# Mutating a nanobody against thymidylate kinase

Target, thymidylate kinase from an unclassified Arthrobacter: MLIVLTGIDGAGKTTAARAAVDAARLAGGRALLLRNHAGRRNMTQWSERSGVPLSPRLADALETVIRTANVLVSHARARRFSGLVVMDRHLYCQLALRSVRGIRPGRFIPWLLRRLPAPDLVIHFDVAPQRALERILRRGTDIETLEELTALSEGYRALPDFPRFVLIDAGATQDEVLAELTDAIHGAASGTAGNPAGGAGRISVKQSTSLR

Starting nanobody: EVQLVESGGGLVQPGGSLRLSCAASGRTDSINNMAWFRQAPGQEREFVAGISLRFGYTLYADSVRGRFTNSRDNSKNTLYLQMNSLRAEDTAVYYCAAIPRTRARYNFIPEAMDYWGQGTLVTVSS

Computed backbone of the complex, before any changes:
């Protein structure tokens, strides 16, 4: 089973992902956590050392290459793995970044999303940007501004596939977030109704025969 | 128990406008998300627009973004869909749908909706 986690920084995705993998392993299952970063930190450090500023388009191009490579490796590993596979980020976050930067989605990322194996779930950790900022500051990680977090949150909501994402209230307590994530995973694993989250860019409707 | 009743459908020229209404009645305090779906003849229902009360935002399908506006009157528990710049491909039966507060999962796919209206026909033809 393949699940993809999305959301802004400070949403608690990584903590929830580790807890879900640990819970699956404690229950006697196999689980794998994969991360699909774009190398943004390394590029920032290079830009500072070299004195060369990265334009939004250049940053997008480099990030797209790195994230695509990581996603392809992650899917190759997931294909060879039997059990729960959790991907922390995917190509959706690059599309959200493009929206923030005023860059068109292009044809490559949407094409690749349709070609890759469809995840059983795409889960979006929804959190108020102010709350995410508080969590980031408390952890002492790389600083984001409230404006950047707000713009990225809106960028996710603008994605064509966003209505298909399963939303989790990441403003709730850590235990509540984990319980919601666990319930979503169990619902998908049991195969109830036989309706997966679907592939990129596609929604299937089978309940139209429900009559009153 | 929640009942949803759509109204405001009809015949309109291309480029024209219509405003659909979805009145919710019954246990309306139990509604968390409301959405519009549409179904053209021979096709599956597709998402058009939605409002999430739990998460505080409005979503649109790409095909209608910038032309349709989804809004809600909280005092009347009524969801509106303002449809502008209508095209022939917008011809469909439009359905209102809702998710109760007790659902653990909150996405805008037809399988996630617990309550459906009977639909209202919109025809865009010259």
């Amino acid at each position: 089973m393949l699940i993809v986690l999305t959301g802004i920084d400070g949403a608690g995705k990584t903590t929830a992902a580790r807890a879900a993998v640990d819970a699956a392993r404690l229950a006697g299952g196999r689980a794998l956590l994969l991360r699909n970063h774009a190398g943004r930190r390394n590029m920032t450090q290079w830009s500072e050392r070299s004195g060369v500023p990265l334009s939004p388009r250049l940053a997008d191009a480099l990030e797209t290459v790195i994230r695509t490579a990581n996603v392809l490796v992650s899917h190759a590993r997931a294909r060879r793995f039997s059990g729960l596979v959790v991907m922390d980020r995917h190509l959706y976050c690059q599309l959200a970044l493009r929206s923030v930067r005023g860059i068109r989605p292009g044809r490559f990322i949407p094409w690749l999303l349709r070609r890759l194996p469809a995840p059983d779930l795409v889960i979006h950790f929804d959190v108020a940007p102010q709350r995410a900022l508080e969590r980031i500051l408390r952890r002492g990680t790389d600083i984001e501004t409230l404006e950047e977090l707000t713009a990225l949150s809106e960028g996710y909501r603008a994605l064509p596939d966003f209505p298909r994402f399963v939303l989790i209230d990441a403003g709730a307590t850590q235990d509540e977030v984990l319980a919601e994530l666990t319930d979503a995973i169990h619902g998908a694993a049991s195969g109830t109704a036989g309706n997966p989250a679907g592939g990129a860019g596609r929604i299937s409707v089978k309940q139209s025969t429900s009559l009153r | 128990e929640v009942q949803l009743v759509e109204s405001g459908g009809g015949l309109v020229q291309p480029g024209g406008s219509l405003r659909l209404s979805c009145a919710a009645s019954g246990r309306t305090d139990s509604i968390n998300n409301m959405a519009w779906f549409r179904q053209a003849p021979g096709q599956e229902r597709e998402f058009v627009a939605g409002i999430s009360l739990r998460f505080g935002y409005t979503l649109y399908a790409d095909s209608v973004r910038g032309r349709f506006t989804n809004s809600r009157d909280n005092s009347k528990n009524t969801l509106y869909l303002q449809m502008n710049s209508l095209r022939a491909e917008d011809t469909a039966v439009y359905y209102c749908a809702a998710i109760p507060r007790t659902r653990a999962r909150y996405n805008f796919i037809p399988e996630a909706m617990d309550y459906w209206g009977q639909g209202t026909l919109v025809t865009v033809s010259s």

The site spans target strands carrying Asp126 and Val166 to Asp169, neighbouring loops, and helical segments around Arg157, Pro163 and Glu180. The nanobody meets it mainly through its CDR2 and CDR3 loops. Numbering is sequential along each chain rather than by an antibody scheme; every residue named here from 126 upward is the target's, and the rest are the binder's.

All structures and binding changes are computed predictions, not observations.

## 1. Tyr57Arg

Problem: If Tyr57Arg is the only difference from the starting design, does binding remain the same?

Solution: No, it is predicted to fall sharply. In CDR2, Tyr57 rests against target Arg157, Phe162 and Leu167, whereas the arginine candidate finds no reliable pose. A flexible cation is probably a poor substitute for a ring on this partly hydrophobic, partly positive patch.

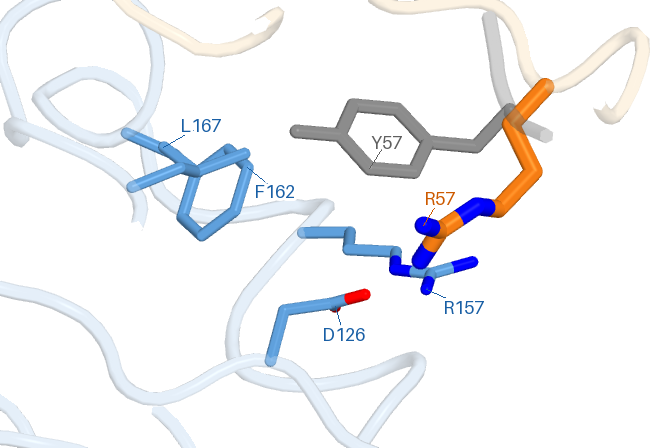
Tyr57Arg laid onto the earlier pose, with the old side chain gray, the new one orange, and target Asp126, Arg157, Phe162 and Leu167 blue. Only one of the repeated predictions is pictured each time, with dashes for its possible hydrogen bonds; the text counts only contacts that most of the models share.

## 2. Arg54Lys

Problem: Imagine the starting design with only Arg54Lys. How does its affinity compare?

Solution: Predicted affinity is much higher, making this the best design so far. The salt bridge from this CDR2 position moves from target Glu180 to Asp169, and the pose shifts. Tyr57 gains a hydrogen bond to target Asp126 but leaves Phe162, while Phe55 trades target Leu167 and Ile168 for Val127. The gain may owe more to this new seating than to lysine itself.

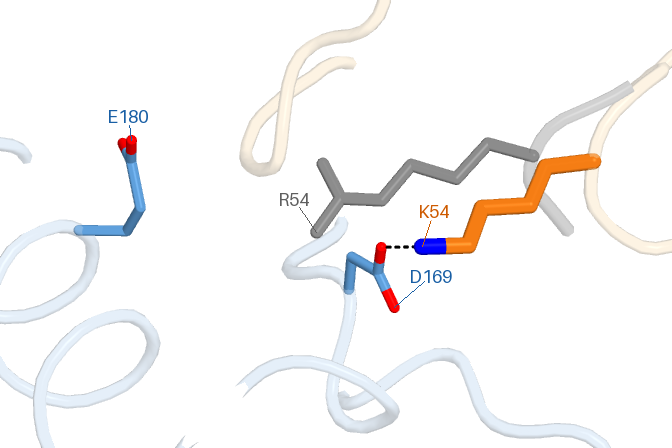
Arg54Lys with target Asp169 and Glu180.

## 3. Tyr106Met

Problem: With Lys54 carried forward, would you keep or drop Tyr106Met?

Solution: Drop it; modelled binding suffers badly. In CDR3, Tyr106 hydrogen-bonds to target Asp126 and lies against Leu167. Methionine, with neither hydroxyl nor ring, retains only the backbone bond to Leu167. The pose also shifts, breaking Ala104's backbone bond to target Asp169, so tyrosine seems to help position the loop.

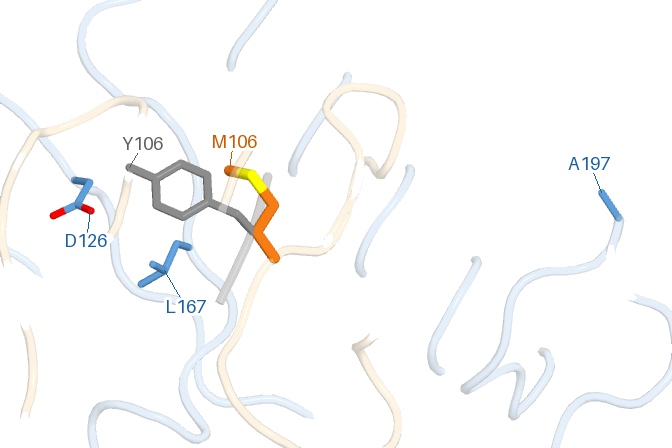
Tyr106Met with target Asp126 and Leu167.

## 4. Tyr57Arg alongside Lys54

Problem: Rank Tyr57Arg against the best design so far: which binds more strongly?

Solution: The best design so far, by a wide predicted margin. Tyr57 now hydrogen-bonds to target Asp126 and leans on Arg157. Arginine could in principle pair with the aspartate, yet no dependable pose emerges, perhaps because target Arg157 is so close.

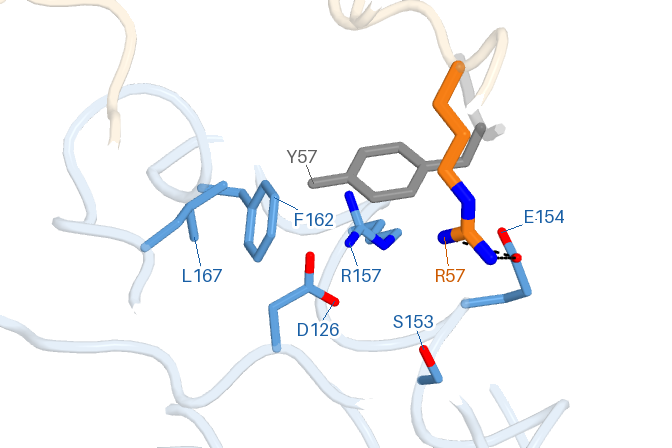
Tyr57Arg with target Asp126, Glu154 and Arg157.

## 5. Lys54Arg, Ile99Ala, Arg105Tyr, Asn107Val

Problem: If these mutations are the only differences, does binding remain the same?

Solution: No, it is expected to drop steeply. The candidate has no clear placement on the target. It removes the charge with which Arg105 bridges target Glu180 and Asp183, and alters Lys54, the partner of Asp169. Ile99 has no steady contact to lose and Asn107 only glancing ones, but no single mutation can be blamed.

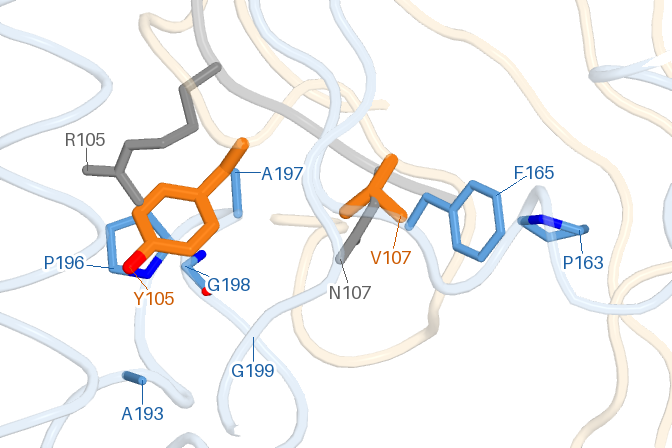
Arg105Tyr and Asn107Val laid onto the earlier pose, with target Pro163, Phe165 and Ala197.

## 6. Ala104Gly

Problem: Imagine changing the best design so far only by Ala104Gly. How does affinity compare?

Solution: Computed affinity is roughly unchanged, and Ala104 stays. Glycine preserves this CDR3 position's backbone hydrogen bond to target Asp169, which needs no side chain. Alanine's contact with target Glu180 disappears, as does Arg105's with Ile168, apparently at little cost.

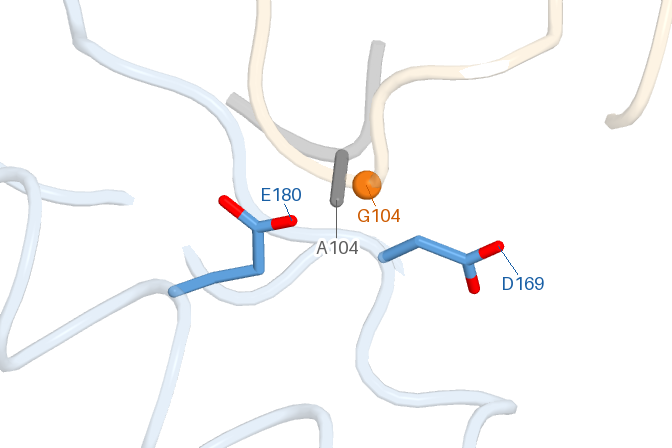
Ala104Gly with target Asp169 and Glu180.

## 7. Phe108Glu

Problem: Would you keep the Phe108Glu candidate or drop it?

Solution: Drop it; predicted binding is far weaker. In CDR3, Phe108 covers target Pro163 and Leu167 and shares a backbone hydrogen bond with Pro163. Glutamate yields no trustworthy pose, plausibly because burying a carboxylate against these nonpolar side chains is costly.

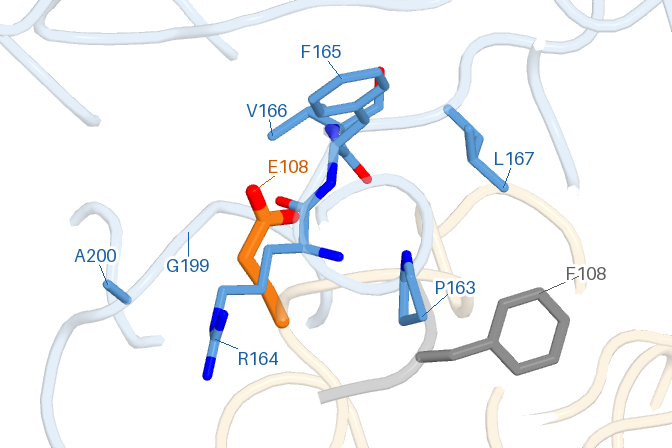
Phe108Glu laid onto the earlier pose, with target Pro163 and Leu167.

## 8. Phe55Leu, Tyr57Ser, Asp114Pro, Tyr115Gln

Problem: Which binds more strongly, this candidate or the best design so far?

Solution: The best design so far is predicted to be much stronger. The candidate, whose pose is uncertain, gives up the Phe55 ring over target Asp126, Val127, Ala128 and Asp169, and the Tyr57 ring beside Arg157. Asp114 and Tyr115 have no lasting target contacts, though proline could reshape CDR3. These effects cannot be separated.

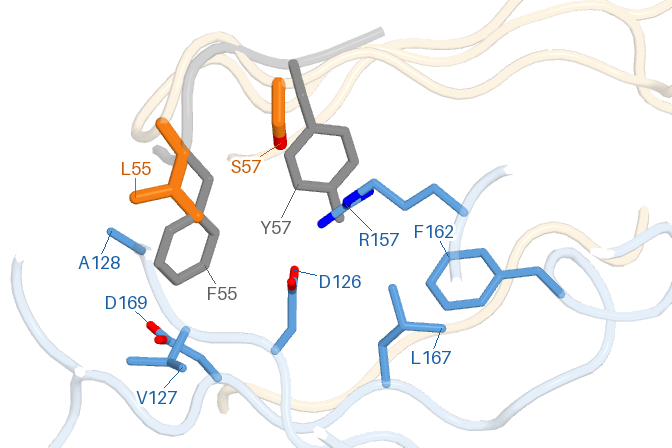
Phe55Leu and Tyr57Ser with target Asp126, Val127, Ala128 and Arg157.

## 9. Phe55Leu, Tyr57Val, Arg103Lys, Asn107Phe

Problem: With only these mutations, does binding remain the same?

Solution: No, modelled binding decreases greatly, and no convincing complex forms. The same CDR2 rings are gone, and valine cannot supply tyrosine's hydrogen bond to target Asp126. Arg103 and Asn107 only brush the target, but a bulky Phe107 might crowd it. Any of the changes may contribute.

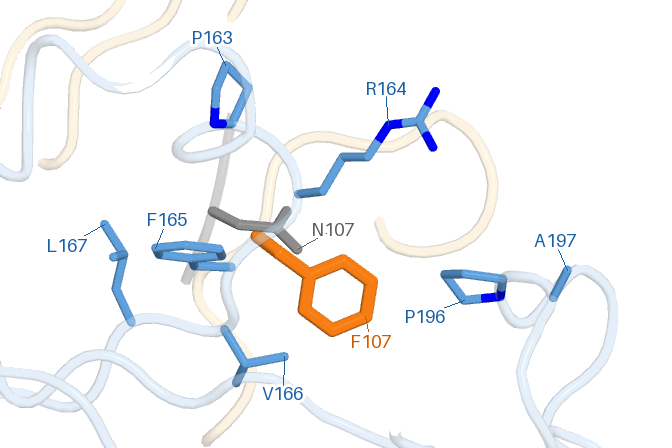
Asn107Phe with target Pro163 through Leu167.

## 10. Arg103Pro, Ala104Asp, Asn107Tyr, Ile109Leu

Problem: Imagine these CDR3 mutations together. How does affinity compare with the best design so far?

Solution: It is predicted to be far lower, with no settled pose. Asp104 puts a negative charge where alanine touches target Glu180, proline restricts the backbone, and Tyr107 adds bulk. Leu109 reshapes a side chain that meets target Arg164. Repulsion and loop distortion are both plausible, but neither is isolated.

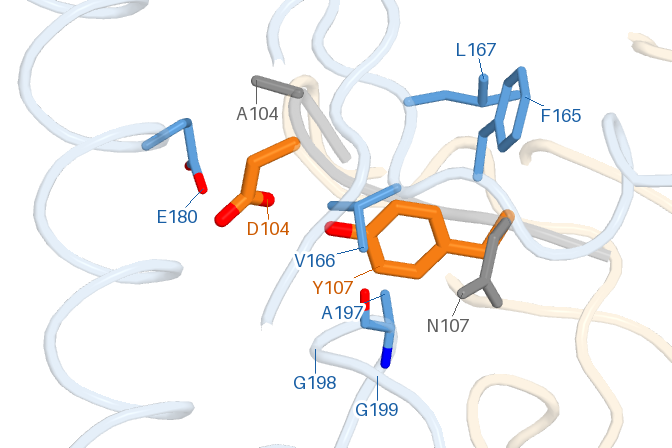
Asn107Tyr and Ala104Asp laid onto the earlier pose, with target Phe165, Val166 and Glu180.

## 11. Tyr106Phe, Ile109Leu, Glu111Tyr, Asp114Tyr

Problem: Would you keep this combination or drop it?

Solution: Drop it; computed binding suffers. Phe106 keeps its backbone bond and packing with target Leu167 but lacks the hydroxyl for Asp126, and Lys54 no longer packs against Asp169. Leu109 adds contact with target Pro163, while the new tyrosines merely graze the target's tail. The missing hydroxyl is a reasonable suspect, though unproven.

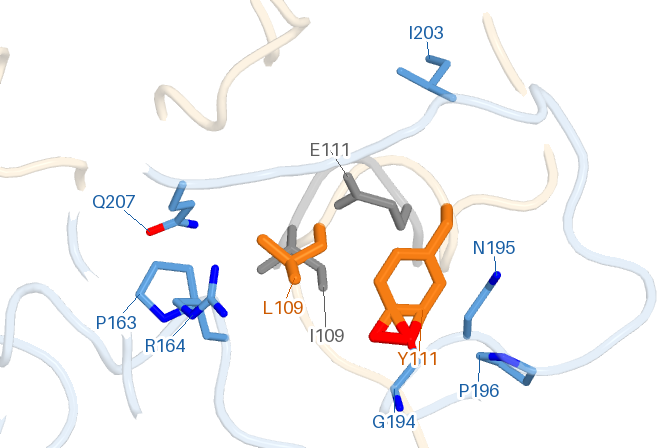
Glu111Tyr and Ile109Leu with target Pro163, Arg164, Gly194 and Ile203.

## 12. Leu59Ile

Problem: Rank Leu59Ile against the best design so far: which binds more strongly?

Solution: The candidate appears stronger in the prediction and becomes the best design so far. In CDR2, Leu59 touches only target Phe162, whereas Ile59 also reaches Arg157 and Pro163 as the pose shifts. Branching closer to the backbone seems to fit this surface better while keeping the side chain hydrophobic.

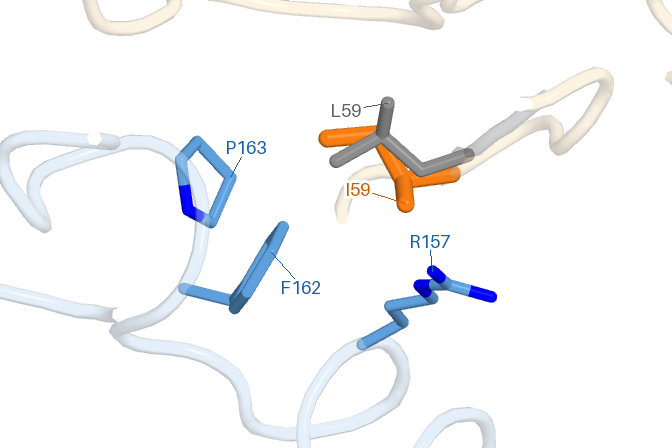
Leu59Ile with target Arg157, Phe162 and Pro163.

## 13. Phe55Val

Problem: If Phe55Val is the only change to the design carrying Lys54 and Ile59, does binding remain the same?

Solution: No, it is predicted to decrease. Valine touches target Asp126, Val127 and Ala128 just as phenylalanine does, so those contacts alone do not explain the loss. The smaller side chain may cover them less fully, and the shifted pose separates framework Asp62 from target Pro160.

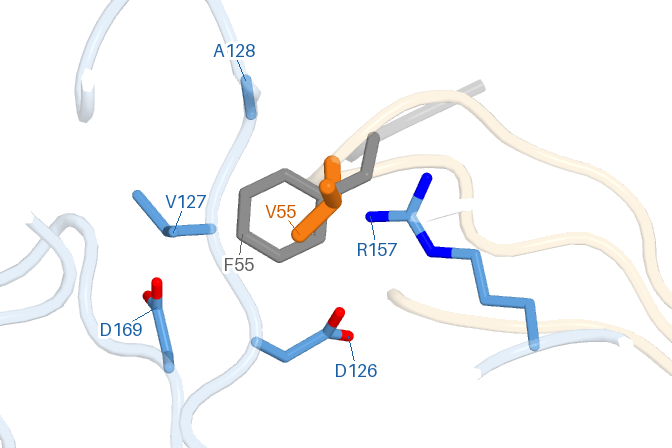
Phe55Val with target Asp126, Val127 and Ala128.

## 14. Tyr57Arg, Ile59Leu, Ala104Val, Ala112Gly

Problem: Imagine the best design so far with these mutations. How does its affinity compare?

Solution: Modelled affinity is much lower. Arg57 forms a salt bridge with target Glu154 but loses Asp126 and Phe162, and Leu59 gives up Arg157 and Pro163. Phe108 also slips off target Leu167. Val104 gains a backbone bond to target Asp169 and contact with Ala172, while Gly112 loses only a faint touch. The new interactions evidently fail to offset the losses.

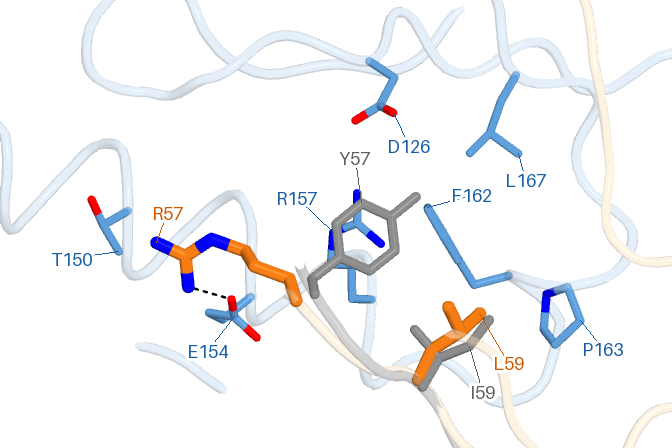
Tyr57Arg and Ile59Leu with target Asp126, Glu154, Arg157 and Phe162.

## 15. Phe55Glu

Problem: Would you keep or drop Phe55Glu?

Solution: Drop it; binding is expected to weaken. Glutamate hydrogen-bonds to the backbone of target Ala128 but forfeits the ring's packing along Asp126 to Ala128. It also sits close to target Asp169, where like charges probably repel.

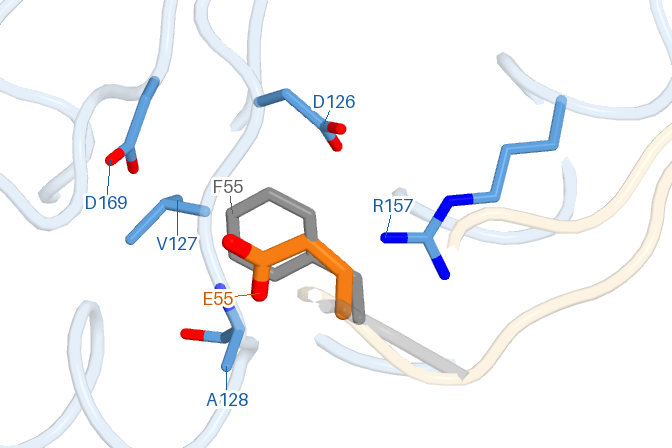
Phe55Glu with target Asp126, Ala128 and Asp169.

## 16. Asp29Ser, Ser52Asn, Lys54Arg, Asn107Ser

Problem: Rank this candidate against the best design so far: which is stronger?

Solution: The candidate is predicted to bind more strongly, and all its mutations carry forward. Asn107's hydrogen bond to the backbone of target Arg164 gives way to Ser107's bonds to the backbone of Pro163 and Phe165. Arg54 keeps lysine's salt bridge to target Asp169, suggesting that either cation can serve in this pose. Asn52 skims target Asp126, Ser29 in CDR1 makes no steady contact, and Arg105 adds packing against Glu180. Serine's compact fit at 107 may help, but the credit belongs to the set.

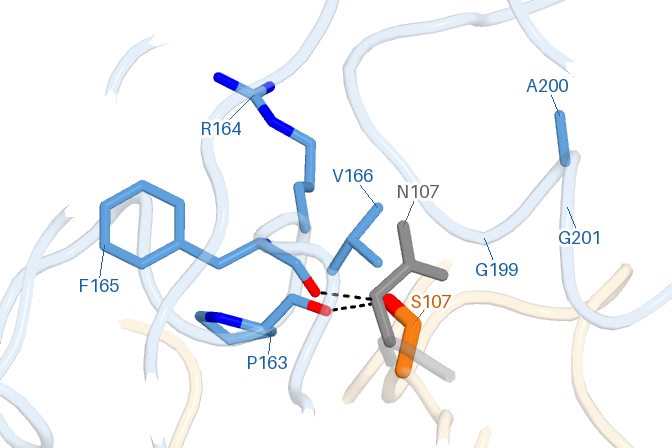
Asn107Ser with target Pro163, Arg164 and Phe165.

## 17. Arg105Tyr

Problem: If Arg105Tyr is the only difference from the best design so far, does binding remain the same?

Solution: No, computed binding decreases. Tyrosine still lies against target Val166, Asp183 and Ala184 and reaches Ala197, but loses contact with Ile168 and the salt bridges to Glu180 and Asp183. This acidic helix face appears to favor positive charge as well as bulk.

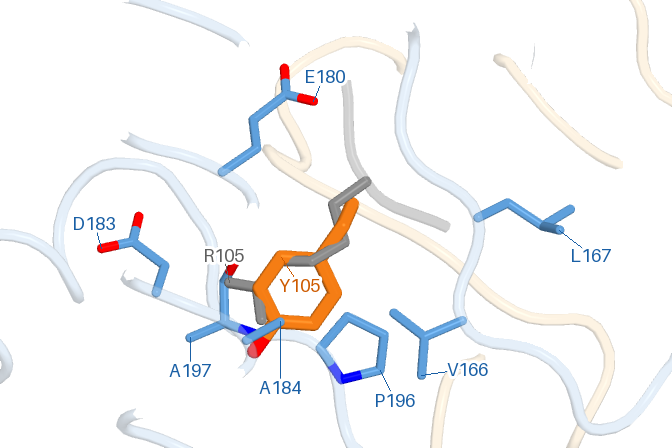
Arg105Tyr with target Val166, Glu180, Asp183 and Ala184.

## 18. Tyr57Lys, Thr102Arg, Arg103Ser, Ala112Gly

Problem: Imagine a candidate differing only by these mutations. How does its affinity compare?

Solution: Predicted affinity is far lower, and the pose is unresolved. Of the replaced residues, only Tyr57 steadily contacts the target, at Asp126, Arg157 and Phe162. Lysine there probably shares arginine's drawbacks, although the CDR3 mutations could act indirectly.

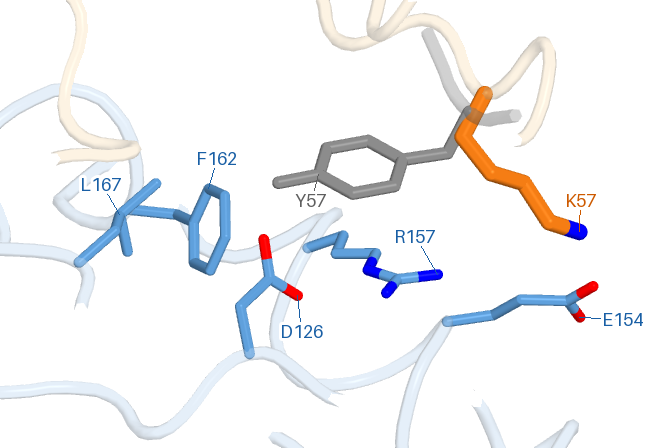
Tyr57Lys laid onto the earlier pose, with target Asp126, Arg157 and Phe162.

## What this target wants

The best design overall is candidate 16: EVQLVESGGGLVQPGGSLRLSCAASGRTSSINNMAWFRQAPGQEREFVAGINLRFGYTIYADSVRGRFTNSRDNSKNTLYLQMNSLRAEDTAVYYCAAIPRTRARYSFIPEAMDYWGQGTLVTVSS

It is predicted to bind far better than the start, from which it differs by Asp29Ser, Ser52Asn, Leu59Ile and Asn107Ser. Position 54 has returned to arginine.

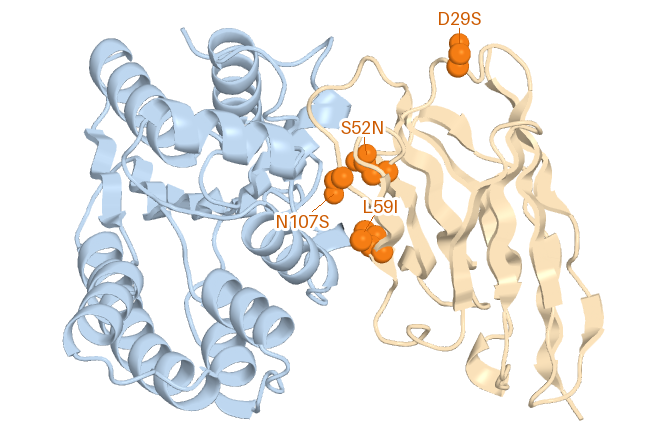
The final complex, with the target pale blue, the binder pale orange, and side chains that differ from the start as orange spheres.

In CDR2, the predictions favor a cation at 54 paired with target Asp169, phenylalanine at 55 over Asp126 to Ala128, tyrosine at 57 bonding to Asp126, and isoleucine at 59 against Arg157, Phe162 and Pro163.

In CDR3, they favor backbone hydrogen bonds from positions 104, 106 and 108 to target Asp169, Leu167 and Pro163. Around these, Arg105 meets target Glu180 and Asp183, Tyr106 reaches Asp126, and Phe108 covers nonpolar surface. Alanine or glycine suits 104, and a small polar residue appears to suit 107.

The predictions disfavor positive charge at 57, negative charge at 55 or 108, removing the rings at 55 or 106, and losing the charge at 105. A new hydrogen bond or salt bridge need not repay the packing it displaces.